User: The target is a VbhA domain-containing antitoxin protein from Paracoccus, possibly just one domain of it. The site is a largely helical surface that mixes acidic and hydrophobic side chains, and the binder is a nanobody.

Target sequence: MSIPTLSAFTDDQLREAYAFQVRQGYRGDMGRTAAAMALLEDDGTIADDDMIERLAAEIGRAVEESGAHD

Starting nanobody: QVQLVESGGGMVQPGGSLRLSCAASGFTFSDYAMSWVRRAPGKGPEWVSTILPKRRRPYYADSVKGRFTISRDNAKNTLYLQMNSLKPEDTALYYCARFSFSLRSRRDRNHWGQGTQVTVSS

A model of the two together, with the target as the first chain:
């Protein structure tokens, strides 16, 4: 299943966005979702739930592949 | 101009219920995730719940999970918080918010109402 047109974010950007949310106290599903919303807001993208959830899943993939946890 | 107006607060006994409402205007409500945030006496703001724009998927702080239900009616530009099994520690000023989780941490990206007071005491 391909990622929609959100390829503008590198894996490092995805991981940094999540790490920031963890430092703010948002972890797990909420942390990934908050990171996705933050990236889309900063990109200037008005996103629906599907785009937010797909980017949150991509954040999860990037974090897991790096071996970082939390 | 973004306007958020909360209502539905009041005084209830422990174990009671309240339903908060938030009327939104000045933006396309259905395009934004919406949140409830509360401020207890002498404390900073505490995130309570967030709901996504269209599918309405909810997220909750651990302290309220199972007791509070966030919902939205995009046709009426209204956000809701159903609060059940209320405890004294839920006493706070409750704000409806279009809250920014931005990495850039700009204060002007957060939009809040004036709040509605919830007081839980015997």
């Amino acid at each position: 299943m391909s990622i929609p047109t959100l390829s503008a974010f590198t894996d490092d950007q995805l991981r940094e966005a999540y790490a920031f949310q963890v430092r703010q106290g948002y972890r797990g599903d909420m942390g990934r979702t908050a990171a996705a919303m933050a990236l889309l807001e900063d990109d200037g993208t008005i996103a629906d739930d599907d785009m937010i959830e797909r980017l949150a899943a991509e954040i999860g993939r990037a974090v897991e592949e790096s071996g970082a946890h939390d | 101009q973004v306007q958020l107006v909360e209502s539905g607060g009041g005084m209830v006994q422990p174990g009671g219920s309240l339903r908060l409402s938030c009327a939104a205007s000045g933006f396309t409500f259905s395009d934004y995730a919406m949140s409830w945030v509360r401020r207890a006496p002498g404390k900073g703001p505490e995130w309570v719940s967030t709901i996504l724009p269209k599918r309405r998927r909810p997220y909750y702080a651990d302290s309220v999970k199972g007791r509070f239900t966030i919902s939205r009616d995009n046709a009426k530009n209204t956000l809701y918080l159903q609060m059940n099994s209320l405890k004294p520690e839920d006493t706070a000023l409750y704000y409806c918010a279009r809250f920014s989780f931005s990495l850039r941490s700009r204060r002007d990206r957060n939009h809040w109402g004036q709040g509605t007071q919830v007081t839980v005491s015997s």

How do they fit together?

Model: All structures and binding effects described here are computed predictions, not laboratory measurements. Numbering is sequential along each chain rather than by an antibody scheme.

The binder's CDR2 loop lies against target Asp49, Ile52 and Glu53. In CDR3, Phe101 rests on target Tyr26, Met30, Ala34 and Met37, while serines and arginines engage target Glu41 and Asp42.

User: What does p.Asp31Asn + p.Tyr59Phe do in the first round?

Model: The predicted effect is positive, making this design the incumbent, the best so far and the base for further edits. Binder position 31 in CDR1 still touches target Ile46. In CDR2, Phe59 keeps the ring against target Asp29, Met30 and Thr33 but gives up tyrosine's hydrogen bond to Thr33. Binder Arg57 also gains a salt bridge to target Glu53. Removing a negative charge may suit this acidic site, though the edits cannot be credited separately.

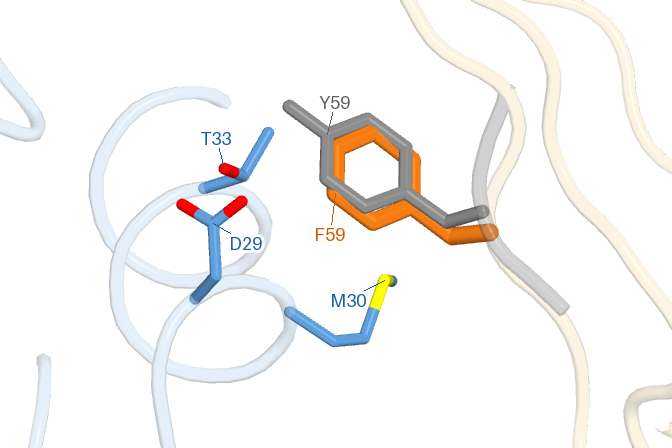
Binder p.Tyr59Phe is shown with the old side chain gray, the new one orange, and target Asp29, Met30 and Thr33 blue. Only one of the repeated predictions is pictured each time, with dashes for its possible hydrogen bonds; only those that persist from model to model count as bonds in the text.

User: What about p.Arg57Pro + p.Leu103Tyr?

Model: Predicted affinity is far lower, so the incumbent stays. Proline in CDR2 loses arginine's salt bridges to target Asp29 and Glu53, and it restricts the backbone. In CDR3, Tyr103 meets target Phe20 as leucine did. The lost charge pairing is the likelier cause.

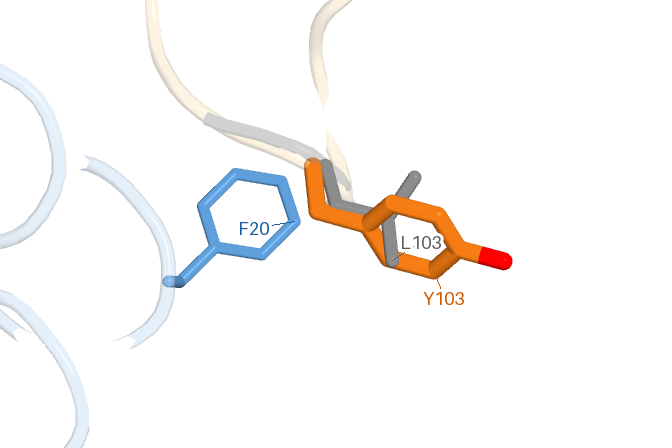
Binder p.Leu103Tyr is shown beside target Phe20.

User: And p.Pro53Arg?

Model: It scores below the incumbent. The CDR2 proline only grazes the target, whereas arginine hydrogen-bonds to the backbone of target Ala47, touches Asp48 and pairs with Asp49. However, binder Asn31, Leu52 and Lys54 lose their packing against target Ile46, Ile52 and Asp49, respectively. Proline may hold the loop in a shape that serves its neighbours.

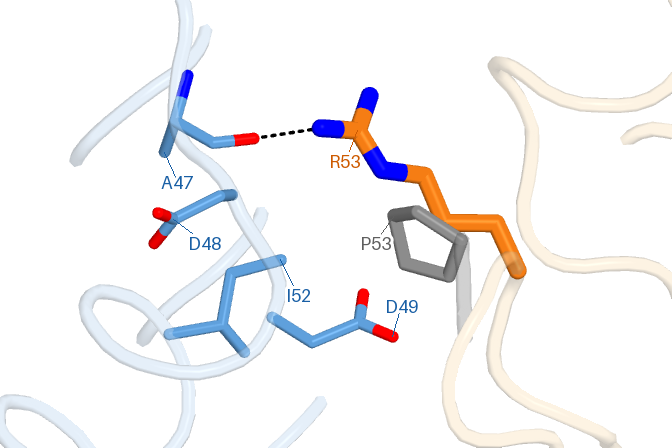
Binder p.Pro53Arg is shown with target Ala47, Asp48, Asp49 and Ile52.

User: How does p.Tyr32Arg + p.Arg57Tyr + p.Ser105Arg fare?

Model: It is expected to be a much weaker binder. Binder Tyr57 leans on target Glu53 but cannot replace either salt bridge. Binder position 32 loses a faint contact with target Ile46, Arg105 merely brushes target Glu41, and Phe101 adds packing against target Gln21. Suspicion again falls on position 57, without proof.

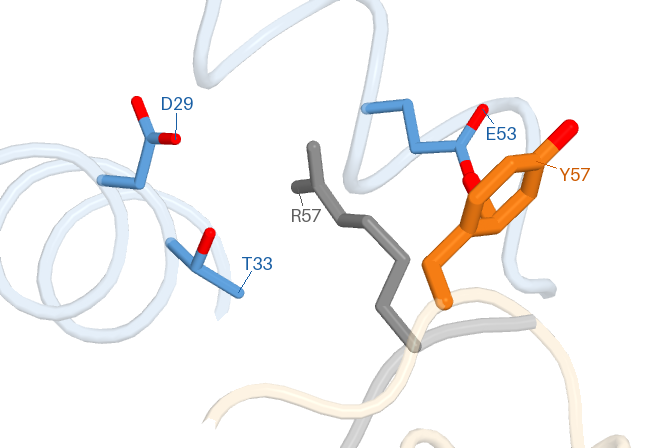
Binder p.Arg57Tyr is shown with target Asp29, Thr33 and Glu53.

User: What happens with p.Pro53His?

Model: The predicted effect is negative. Histidine reaches target Asp48 and makes a backbone hydrogen bond to Asp49, but binder Leu52 again loses target Ile52. This also fits a shaping role for proline.

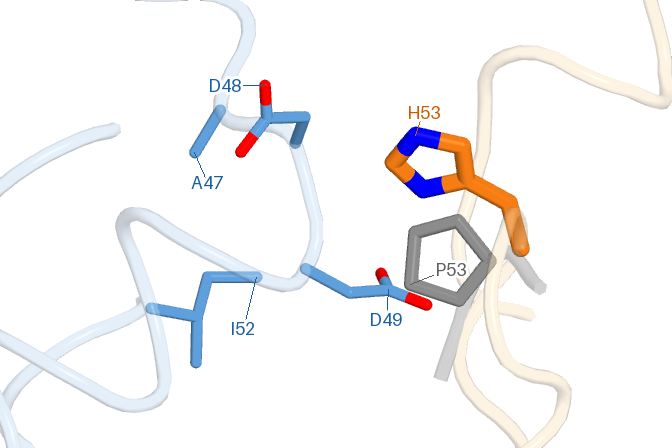
Binder p.Pro53His is shown with target Ala47, Asp48, Asp49 and Ile52.

User: And p.Leu103Tyr alone?

Model: It scores about level with the incumbent and is not kept. Either side chain offers target Phe20 a hydrophobic surface. This points to Pro57 in the binder as the problem in round two.

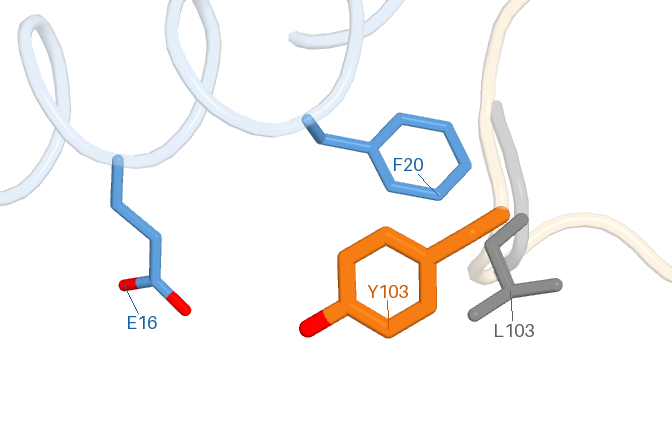
Binder p.Leu103Tyr is shown with target Glu16 and Phe20.

User: What does p.Arg55Asn + p.Arg56Asn do?

Model: Predicted affinity is essentially unchanged, and the incumbent stays. Binder position 55 still skims target Asp49, while position 56 keeps its backbone hydrogen bond to that residue and adds packing. Neither arginine forms a salt bridge here, which may be why their charges seem dispensable.

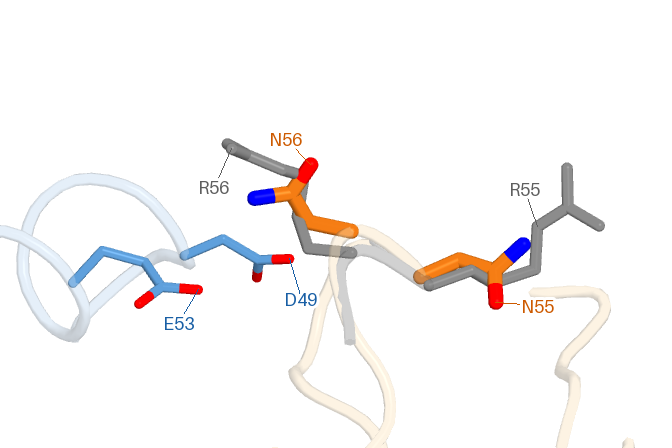
Binder p.Arg55Asn + p.Arg56Asn is shown with target Asp49 and Glu53.

User: How about p.Leu52Gln + p.Ser105Pro?

Model: This design is far less likely to bind, by the model. Binder Gln52 trades hydrophobic contact with target Ile52 for contact with Asp49 and a hydrogen bond to Glu53. Binder position 105 has no stable partner either way. Burying a polar amide may be costly, or proline may distort CDR3.

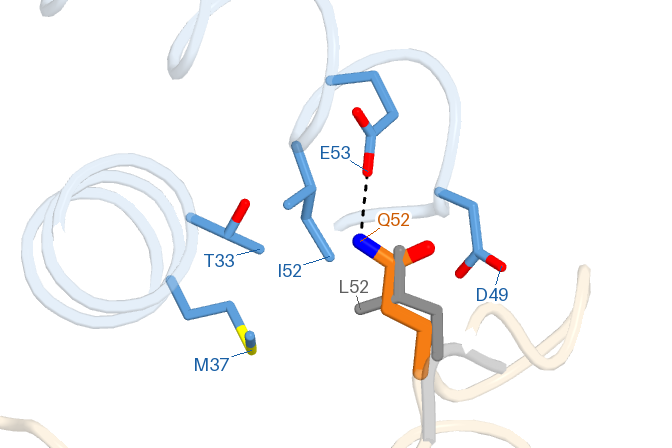
Binder p.Leu52Gln is shown with target Thr33, Met37, Asp49, Ile52 and Glu53.

User: What comes of p.Phe99Arg + p.Leu103Tyr + p.Ser105Arg?

Model: Predicted affinity is higher, and all three CDR3 edits enter the incumbent. Binder Arg99 hydrogen-bonds to target Tyr26, which phenylalanine hardly reached. Binder Tyr103 stays on target Phe20, and Arg105 has no consistent contact. Since the tyrosine was neutral alone, the new bond or the extra positive charge near an acidic target may be responsible.

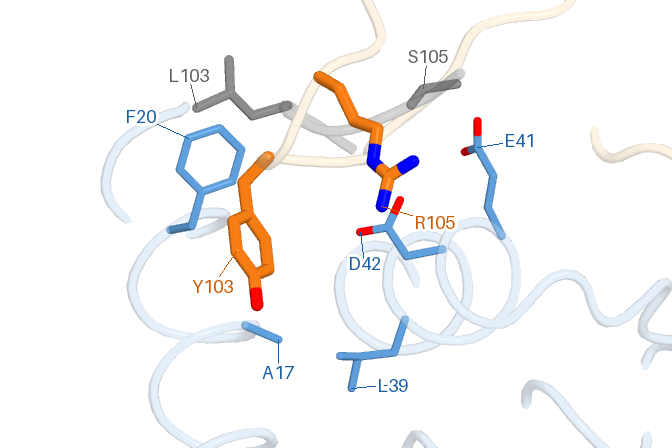
Binder p.Leu103Tyr + p.Ser105Arg is shown with target Ala17, Phe20, Leu39, Glu41 and Asp42.

User: And p.Arg57Gln + p.Ser100Lys?

Model: It scores far below the incumbent. The binder cannot be placed reliably, so its new contacts are unknown. The edits remove the charge that paired with target Asp29 and Glu53 and the small hydroxyl side chain at target Glu41. Either loss could matter.

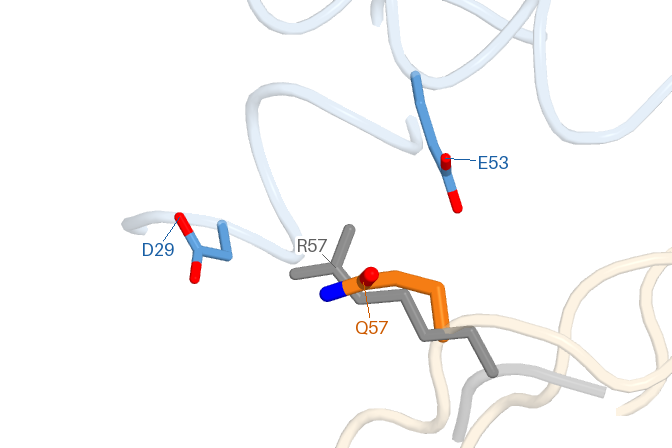
Binder p.Arg57Gln is shown with target Asp29 and Glu53.

User: What about p.Asn110Asp?

Model: The predicted effect is roughly neutral, and the edit is not carried forward. Neither side chain engages the target steadily, which probably explains why an acid is tolerated here.

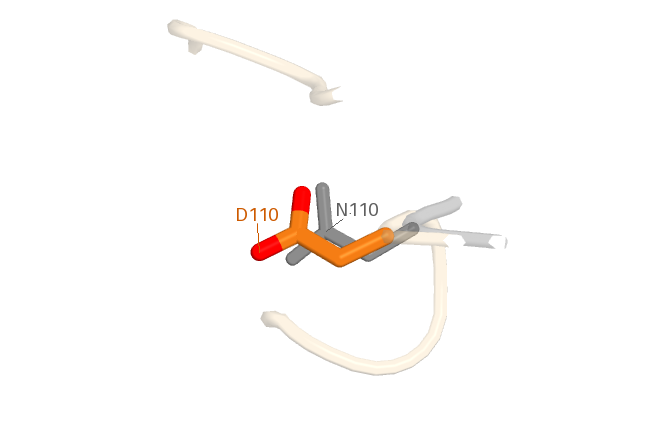
Binder p.Asn110Asp is shown with no target residue near enough to draw.

User: How does p.Lys54His + p.Tyr103Val compare?

Model: It is expected to be a weaker binder. Binder His54 keeps the backbone hydrogen bond to target Asp49 but loses lysine's packing there. Binder Val103 still meets target Phe20, and Arg57 adds packing against target Asp29. Less positive charge or valine's smaller surface could account for the drop.

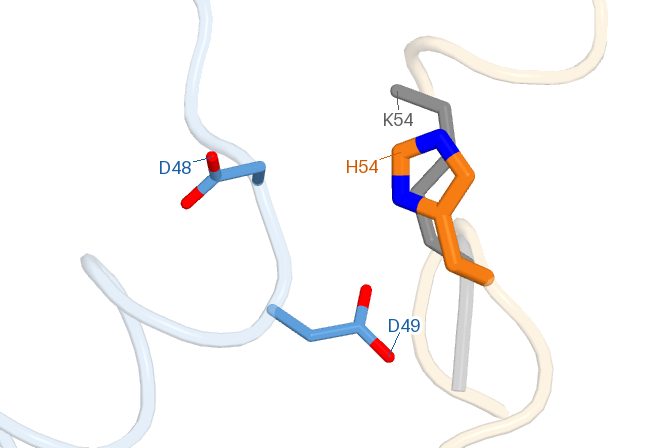
Binder p.Lys54His is shown with target Asp48 and Asp49.

User: And p.Pro53Val + p.Tyr103Met?

Model: Predicted affinity is lower. Binder Met103 keeps target Phe20 and adds Ala17, Leu39 and a backbone hydrogen bond to Asp42. Binder Val53 exchanges contact with target Ile52 for a backbone hydrogen bond to Asp49. Meanwhile, binder Asn31, Leu52 and Lys54 lose the same packing as in round three, suggesting that losing proline outweighs the additions.

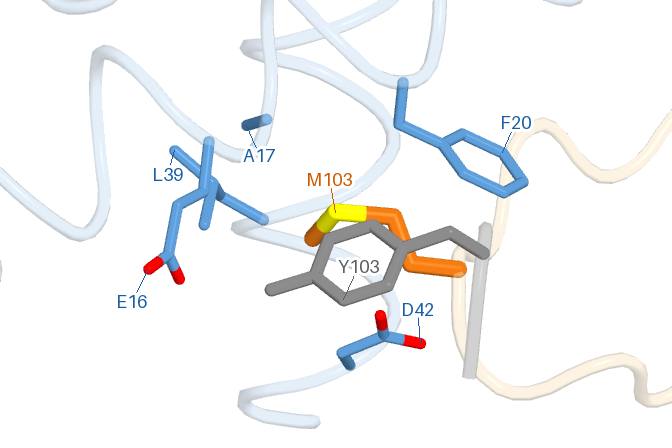
Binder p.Tyr103Met is shown with target Glu16, Ala17, Phe20, Leu39 and Asp42.

User: What does p.Arg55Lys + p.Phe101Glu + p.Arg106Ser do?

Model: The predicted effect is strongly negative. Binder Glu101 gains target Ala38 and a backbone hydrogen bond to Glu41, but loses the ring's contacts with target Tyr26 and Met30. Binder Arg99 now lies against target Tyr26, Leu52 leaves target Ile52, and contacts at binder positions 55 and 106 are unchanged. A carboxylate on a hydrophobic patch beside an acid is a plausible cause.

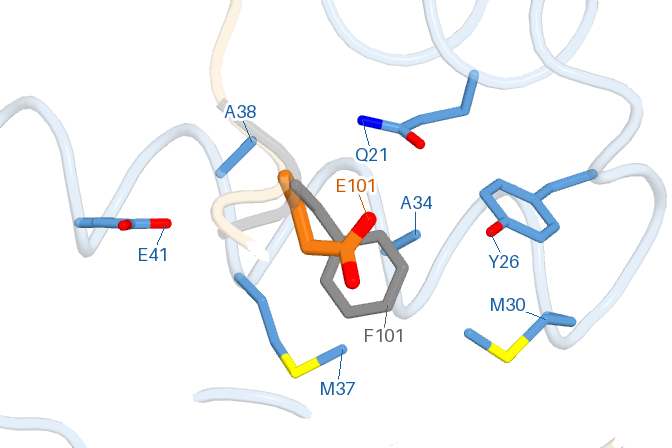
Binder p.Phe101Glu is shown with target Gln21, Tyr26, Met30, Ala34, Met37, Ala38 and Glu41.

User: How about p.Leu52Ile + p.Arg55Phe + p.Phe101Trp?

Model: By the model, it is much less likely to bind. Binder position 52 shifts from target Asp49, Ile52 and Glu53 to Met37. Binder Phe55 spreads over target Thr33, Met37, Asp49 and Ile52, where arginine only grazed Asp49. Binder Trp101 keeps the hydrophobic patch and adds target Ala38, but loses the backbone hydrogen bond to Gln21. The new shapes may unseat both loops, though no single edit can be blamed.

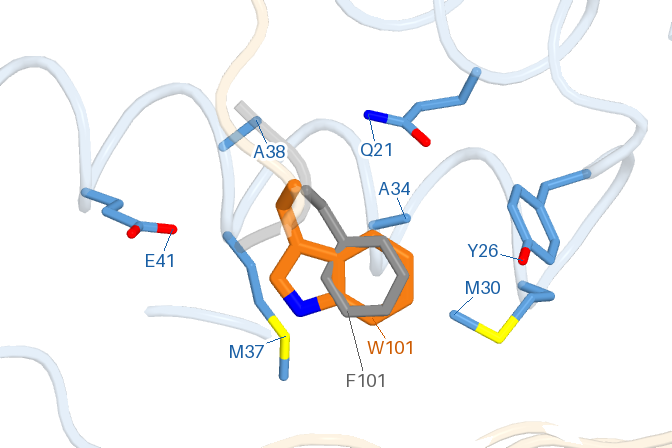
Binder p.Phe101Trp is shown with target Gln21, Tyr26, Met30, Ala34, Met37, Ala38 and Glu41.

User: And p.Arg56Gly?

Model: It scores above the incumbent and replaces it. Binder Gly56 makes a backbone hydrogen bond to target Asp49, which arginine only brushed in the preceding incumbent. Binder Lys54 gains target Asp48, and Arg109 gains a salt bridge to target Asp42. Arginine and asparagine made that backbone bond in earlier designs too, so the benefit may come from glycine's flexibility letting the loop settle.

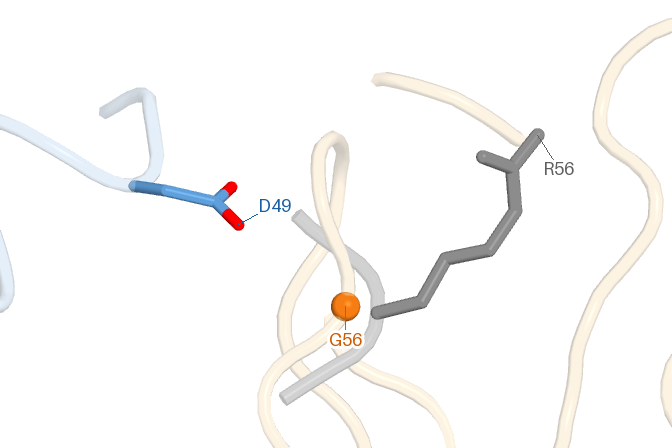
Binder p.Arg56Gly is shown beside target Asp49.

User: Which design is best overall?

Model: This incumbent, whose predicted affinity is far higher than the starting design's and whose interface is modelled with confidence. It carries p.Asp31Asn + p.Arg56Gly + p.Tyr59Phe + p.Phe99Arg + p.Leu103Tyr + p.Ser105Arg. In this complex, binder Arg55 also pairs with target Asp50, and binder Arg105 hydrogen-bonds to target Gln24.

Final sequence: QVQLVESGGGMVQPGGSLRLSCAASGFTFSNYAMSWVRRAPGKGPEWVSTILPKRGRPFYADSVKGRFTISRDNAKNTLYLQMNSLKPEDTALYYCARRSFSYRRRRDRNHWGQGTQVTVSS

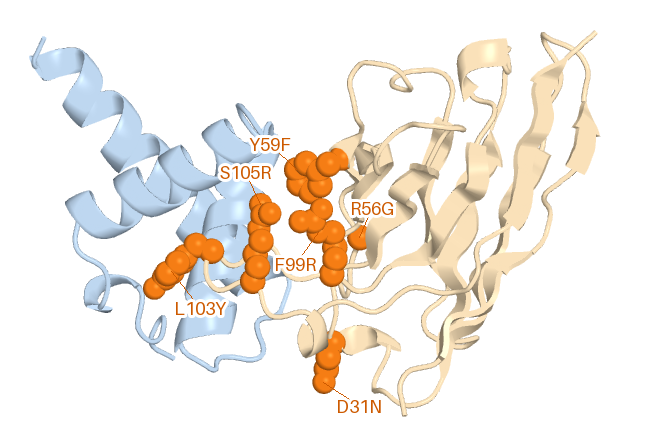
The whole final complex is shown with the target pale blue, the binder pale orange and the side chains that differ from the start as orange spheres.

User: What does this target want from a binder?

Model: The predictions favor a hydrophobic centre flanked by well-placed positive charges. Binder Phe101, Phe59 and framework Trp47 put aromatic rings around target Met30, Leu52 covers target Ile52, and leucine or tyrosine at 103 meets target Phe20. Around them, binder Arg57 pairs with target Asp29 and Glu53, Arg99 bonds to target Tyr26, and Ser100, Ser102 and Arg109 engage target Glu41 and Asp42. Near target Asp49, loop shape appears to matter, with proline favored at binder position 53 and glycine at 56.

The predictions argue against replacing binder Pro53, even for extra contacts. They also disfavor removing Arg57, putting glutamine or isoleucine at 52, and putting an acid or a larger ring at 101, although that evidence comes from combined edits.